Tuning a minibinder against a bacterial DUF4287 protein

The target, a bacterial DUF4287 domain-containing protein or one domain of it: MSFQAYLNTIKSKTGKGPQDFRKQAEEKGLTQNGELKSSTKAGDIVKWLKDDYELGHGHAMAIYALLKGIKNEDSE

The starting minibinder, 83 residues long: NDLKIIAATLAIDFARRFDDGGGFWVDTLTEIRNNGSITNATEITTAYTKLLNADDEDRADLINEFLDIIEDAVEEYLESLSQ

Backbone model:
């Protein structure tokens, strides 16, 4: 499955896109200057997204990869 | 090696129960197994054994512990790709 397909499903479930998640992660102190802090673990991202959006682990880990910068809106 | 394959297989099977299907998490763990990239195989198998032996009152906490360890495995793999 392409990374874009994961993002499309997440958008369908939450109404939120990559920039929304980047902004919220910064506001929550999970990222600084658009980069995950060294203190931020994947489990922190999973808990945030489960609590706020009821996202499952698979979709939450996709957002983690987005925030880590390994994947983005243009990733296949 | 057999321990890495066993650990990854246990992680994949367990993660499917907590994924709503077709998730990045399960797909990434499958990639890790195919590449032999598990770095915490002993921790995974140890946590799984604790869960199998769990009393009813401890089971939920041990499930969460196992999920955290699986998340750590995926996190570590993704970090290796960024370096």
């Amino acid at each position: 499955m392409s990374f874009q397909a994961y993002l499309n499903t997440i958008k369908s479930k939450t109404g939120k896109g990559p920039q929304d998640f980047r902004k919220q992660a910064e506001e929550k102190g999970l990222t600084q200057n658009g980069e995950l802090k060294s203190s931020t673990k994947a489990g922190d991202i999973v808990k945030w997204l489960k609590d706020d959006y009821e996202l499952g682990h698979g979709h939450a880990m996709a957002i983690y990869a987005l925030l880590k910068g390994i994947k983005n809106e243009d990733s296949e | 090696n057999d321990l890495k394959i066993i650990a990854a297989t246990l992680a994949i099977d367990f993660a499917r129960r907590f994924d709503d299907g077709g998730g990045f998490w399960v797909d990434t763990l499958t990639e890790i197994r195919n590449n032999g990239s598990i770095t915490n195989a002993t921790e995974i198998t140890t946590a799984y054994t604790k869960l199998l032996n769990a009393d009813d009152e401890d089971r939920a906490d041990l499930i969460n512990e196992f999920l955290d360890i699986i998340e750590d495995a995926v996190e570590e793999y993704l970090e290796s790709l960024s370096q």

The site was mostly helical. Target residues Phe3, Tyr6, Met61, Ala62, Tyr64, Ala65 and Ile70 offered largely nonpolar surface, while His57, Lys41 and Lys68 offered polar partners. The starting binder met them with its second and fourth helices. All structures and binding effects described here came from computation, and none was measured. Each mutant was made from, and compared with, the best design so far, called the current lead.

1. G22Y+E71W put an aromatic residue into each of the binder's contacting helices. Gly22 had only grazed target Met1 and Tyr6, while Glu71 had rested against target Val46 and His57 and hydrogen-bonded to the latter. The pair was predicted to diminish binding, and the starting design remained the current lead. Tyr22 found no steady partner, and Trp71 spread over target Ala42, Val46, Ala60, Met61 and Tyr64. Binder Glu75 lost its packing against target Lys41 and its hydrogen bond to the Ala42 backbone. The indole may have crowded its neighbour, but neither swap was tested alone.

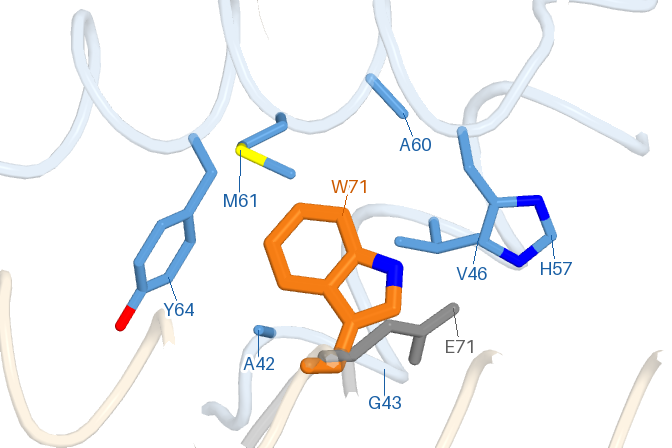
The E71W swap, with the old side chain in gray, the new one in orange, and target residues including Val46, His57 and Met61 in blue. Here and below, any dashes link polar atoms that lie close in one sampled model; a bond that most other predictions lack is treated as absent in the text.

2. L78F enlarged a binder leucine in helix 4 that had touched target Tyr64 and Ile70. This mutant was superior by the score and became the current lead. Phe78 kept both partners and also reached target Ala65 and Lys68. The broad ring probably covered more of this nonpolar patch, to which a lysine's carbon chain can contribute.

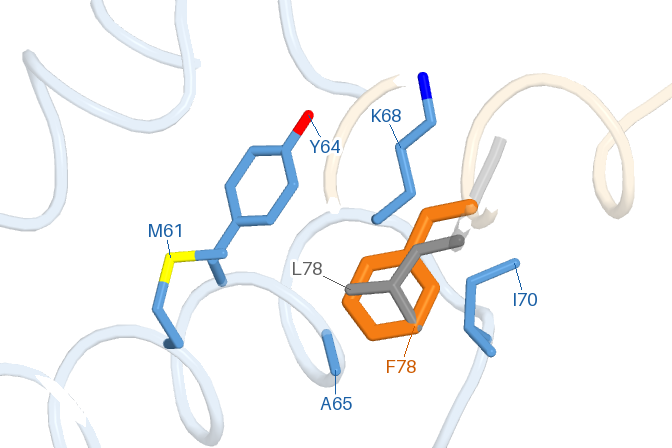
L78F beside target Tyr64, Ala65, Lys68 and Ile70.

3. G23V added a side chain in helix 2, where the binder's glycine had made a backbone hydrogen bond to target Tyr6. The swap was predicted to diminish binding and was dropped. Val23 kept that bond and added packing against target Met1 and Tyr6, so the contacts did not explain the loss. Valine branches close to the backbone, which may have suited this part of the helix poorly.

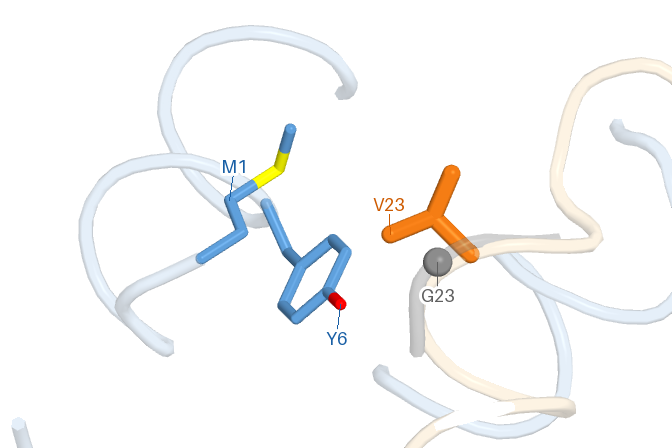
G23V with target Met1 and Tyr6.

4. E71S shortened a helix 4 glutamate that, in the current lead, had lain against target Ala42 and Met61 and hydrogen-bonded to the Gly43 backbone. Predicted to boost binding, the swap was carried forward. Ser71 touched only Met61, but binder Asp68 gained a hydrogen bond to target His57, and binder Phe24 reached target Gly58. A small, uncharged residue may have let the surrounding interface settle more comfortably.

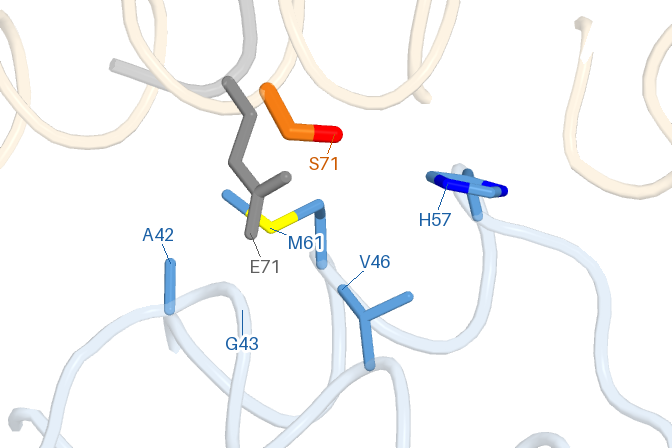
E71S near target Ala42, Gly43, His57 and Met61.

5. W25L replaced a helix 2 tryptophan that had covered target His57, Gly58 and Met61. By the score this mutant was superior, and it took over as the current lead. Leu25 touched the same residues, and binder Phe24 lost its contact with Gly58, so the contacts offered no clear reason for the gain. Perhaps the indole had been bulkier than this spot needed.

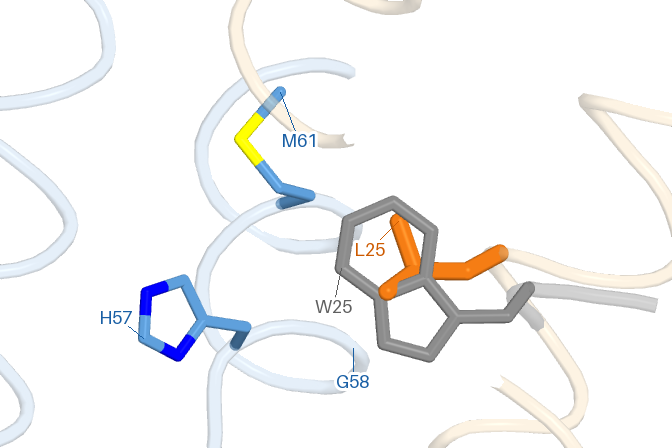
W25L facing target His57, Gly58 and Met61.

6. F24G removed a helix 2 ring that had nestled among target Phe3, Tyr6, Met61 and Ala62, at a position whose backbone hydrogen-bonded to Tyr6. The mutant was far inferior by the score and was set aside. Gly24 merely brushed target Tyr6, Gly58 and His59, and the binder shifted, with its Gly23 forming backbone hydrogen bonds to Gly58 and His59. These apparently could not make up for the lost hydrophobic packing.

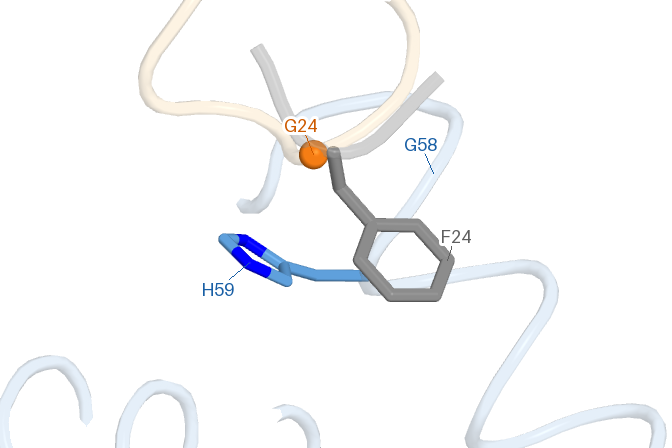
F24G near target Gly58 and His59, with the old binder laid onto the new pose.

7. D20E lengthened a binder loop residue that had formed a salt bridge with target Lys13. Predicted binding was essentially unchanged, so the current lead kept Asp20. Glu20 made the same salt bridge, suggesting that the flexible lysine could accommodate an acid of either length.

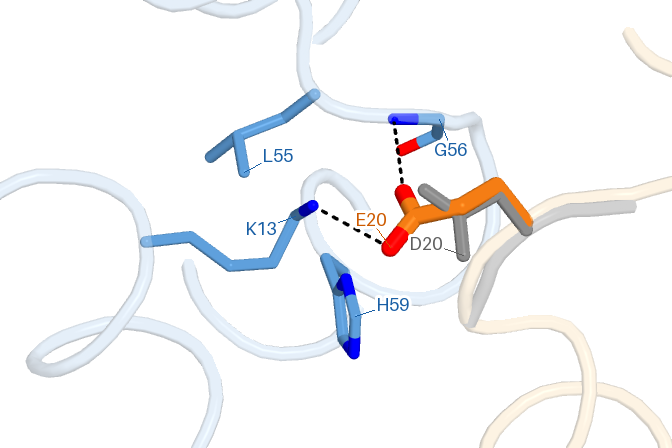
D20E with target Lys13, Gly56 and His59.

8. D27R reversed the charge of a helix 2 residue that had hydrogen-bonded to target Tyr6. The mutant came out about level by the score and was not adopted. Arg27 bonded instead to the backbones of target Met1 and Glu76, and sat close to the positive charge of target Lys71. The new bonds may have been offset by that repulsion and the loss of the Tyr6 bond.

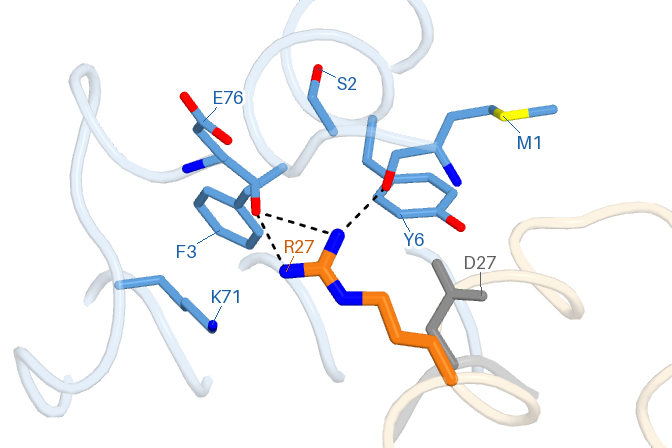
D27R among target Met1, Tyr6, Lys71 and Glu76.

9. L25F returned an aromatic ring to the spot where the binder's leucine had met target His57, Gly58 and Met61. It made little difference to predicted binding, and Leu25 stayed. Phe25 had the same partners, while binder Phe24 regained target Gly58 and binder Glu79 lost its packing against target Lys68. The position seemed to accept either an aliphatic or an aromatic side chain smaller than tryptophan.

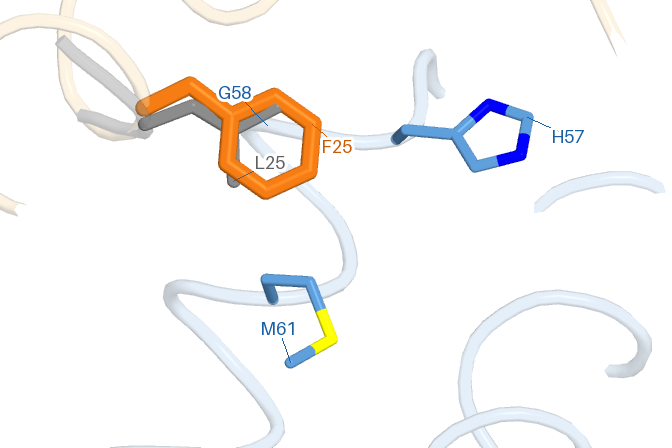
L25F against target His57, Gly58 and Met61.

10. G23M placed a long, flexible side chain on the binder glycine whose backbone had bonded to target Tyr6. The score hardly moved, and the current lead stood. Met23 only skimmed Tyr6. Elsewhere, binder Gly21 gained hydrogen bonds to target His59, while binder Asp20 lost its salt bridge to target Lys13, changes that may have cancelled out. Tolerance of methionine suggested that valine's trouble had been shape more than size.

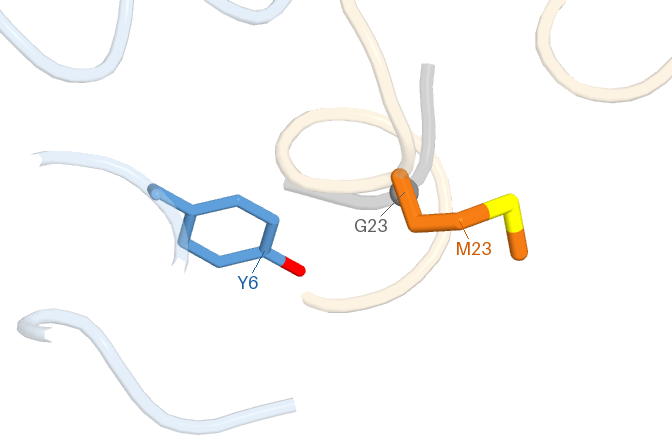
G23M next to target Tyr6.

11. F24D put a negative charge in place of the binder ring that had contacted target Phe3, Tyr6, Met61 and Ala62. It was predicted to diminish binding and was not kept. The binder adopted a different pose, with Asp24 lying against target Gly56, Gly58 and His59 and hydrogen-bonding to His59 and the His57 backbone. The carboxylate was probably a poor match for the nonpolar pocket, and its new polar partners an incomplete substitute.

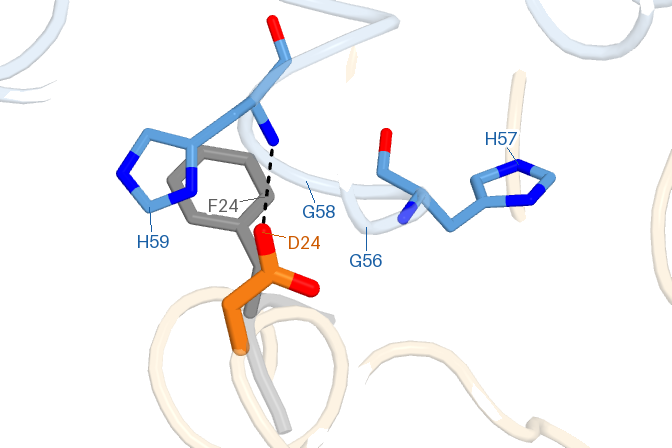
F24D with target Gly56, His57, Gly58 and His59, the old binder overlaid on the new pose.

12. F24N tried a neutral amide where binder Phe24 had sat among target Phe3, Tyr6, Met61 and Ala62. By the score it was far inferior, leaving the current lead in place. No reliable binding arrangement emerged, so no contacts could be assigned to Asn24. A short polar side chain presumably could not anchor the binder as the ring had.

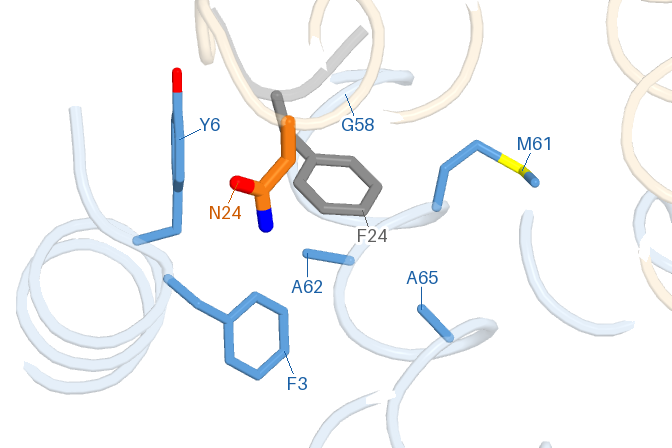
F24N with target Phe3, Tyr6, Met61 and Ala62.

13. A15V+T28I changed binder Ala15 in helix 1 and Thr28 in helix 2, neither of which had been in steady contact with the target. Together the swaps were predicted to boost binding, and both entered the current lead. The new residues made no lasting target contact either, although binder Glu75 gained a hydrogen bond to target Tyr64. The more hydrophobic side chains may have improved the binder's own packing, but their separate contributions were unknown.

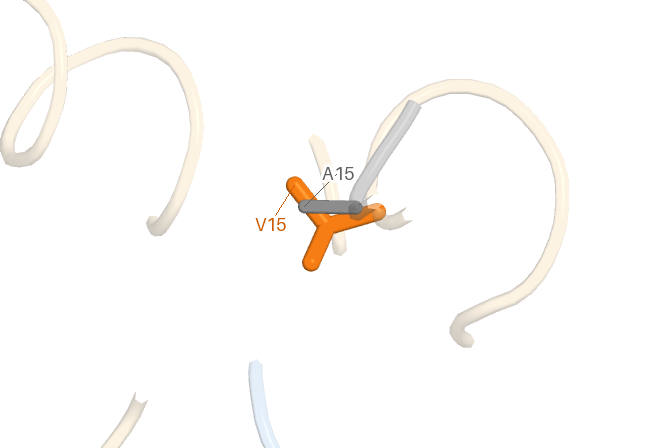
The A15V swap, with no target residue close enough to be drawn.

14. D19N+F24H altered both a binder loop and helix 2. Asp19 had leaned on target His57 and hydrogen-bonded to the backbones of His57 and Gly58, while Phe24 had occupied its pocket of target Phe3, Tyr6, Met61 and Ala62. The combination was predicted to diminish binding sharply and was discarded. Asn19 had no steady target contact, His24 no longer reached Met61, and hydrogen bonds along helix 4 rearranged. Losing the loop's charge and making the ring more polar could each have hurt, and this mutant could not separate the two.

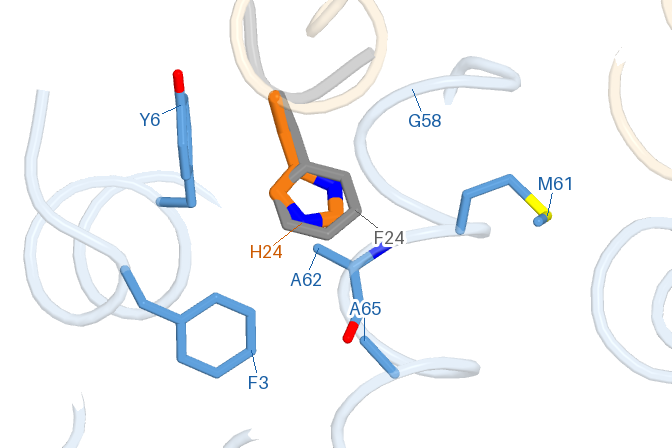
F24H among target Phe3, Tyr6, Met61 and Ala62.

15. F24I substituted a branched hydrophobic side chain for the binder ring that had touched target Phe3, Tyr6, Met61 and Ala62. The mutant proved far inferior by the score, and Phe24 stayed. Ile24 lay against target Tyr6, Gly58, His59 and Ala62, but missed Phe3 and Met61 and lost the backbone hydrogen bond to Tyr6. Hydrophobicity alone appeared insufficient without the ring's reach and flat shape.

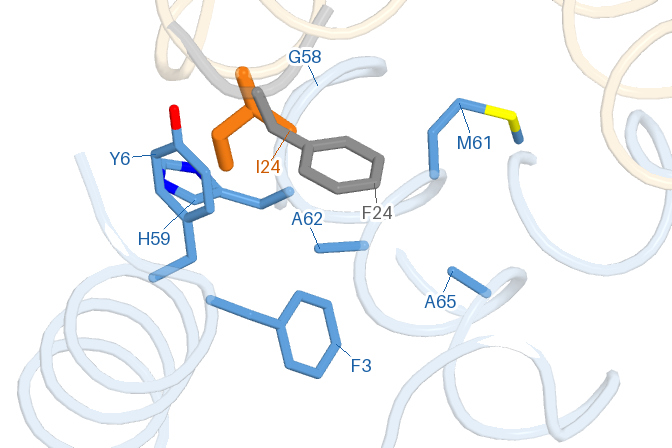
F24I with target Phe3, Tyr6, Gly58, His59, Met61 and Ala62.

16. F24M offered a flexible nonpolar chain in place of binder Phe24 and its contacts with target Phe3, Tyr6, Met61 and Ala62. This swap was predicted to diminish binding greatly and was left out. Met24 kept Phe3, Tyr6, Ala62 and the backbone hydrogen bond, and touched target Gly58, but lost Met61. So large a drop from so similar a footprint suggested that the rigid ring, and perhaps its reach to Met61, mattered.

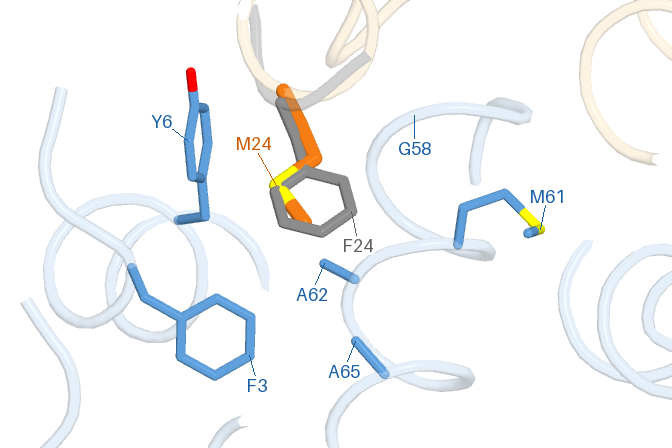
F24M with target Phe3, Tyr6, Gly58, Met61 and Ala62.

The best design overall was mutant 13, which carried A15V+W25L+T28I+E71S+L78F and was far superior to the starting binder by the score, with a confidently predicted interface.

Its sequence: NDLKIIAATLAIDFVRRFDDGGGFLVDILTEIRNNGSITNATEITTAYTKLLNADDEDRADLINEFLDIISDAVEEYFESLSQ

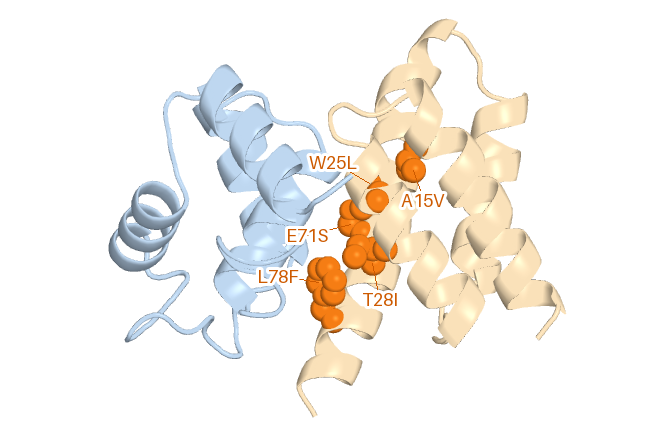
The whole final complex, with the target in pale blue, the binder in pale orange, and side chains that differ from the start as orange spheres.

Above all, the predictions favored a binder with phenylalanine at position 24, set among target Phe3, Tyr6, Met61 and Ala62. They preferred another phenylalanine at 78, against target Tyr64, Ala65, Lys68 and Ile70. Around target Met61 they favored less bulk, with leucine or phenylalanine over tryptophan at binder position 25 and serine over glutamate at 71. Binder Val15 and Ile28 were favored as a pair, despite having no steady target contact.

Polar contacts surrounded this modelled core. Binder Asp19 held the backbone of target His57 and Gly58, binder Asp68 bonded to His57, and binder Glu75 engaged target Lys41, Ala42 and Tyr64, though none of these binder residues was swapped on its own. Either acid served at binder position 20, opposite target Lys13, and position 27 tolerated a charge reversal. The choices to avoid, according to the predictions, were valine at 23, the G22Y+E71W pair, and every replacement tried for Phe24, whether small, polar, charged or hydrophobic.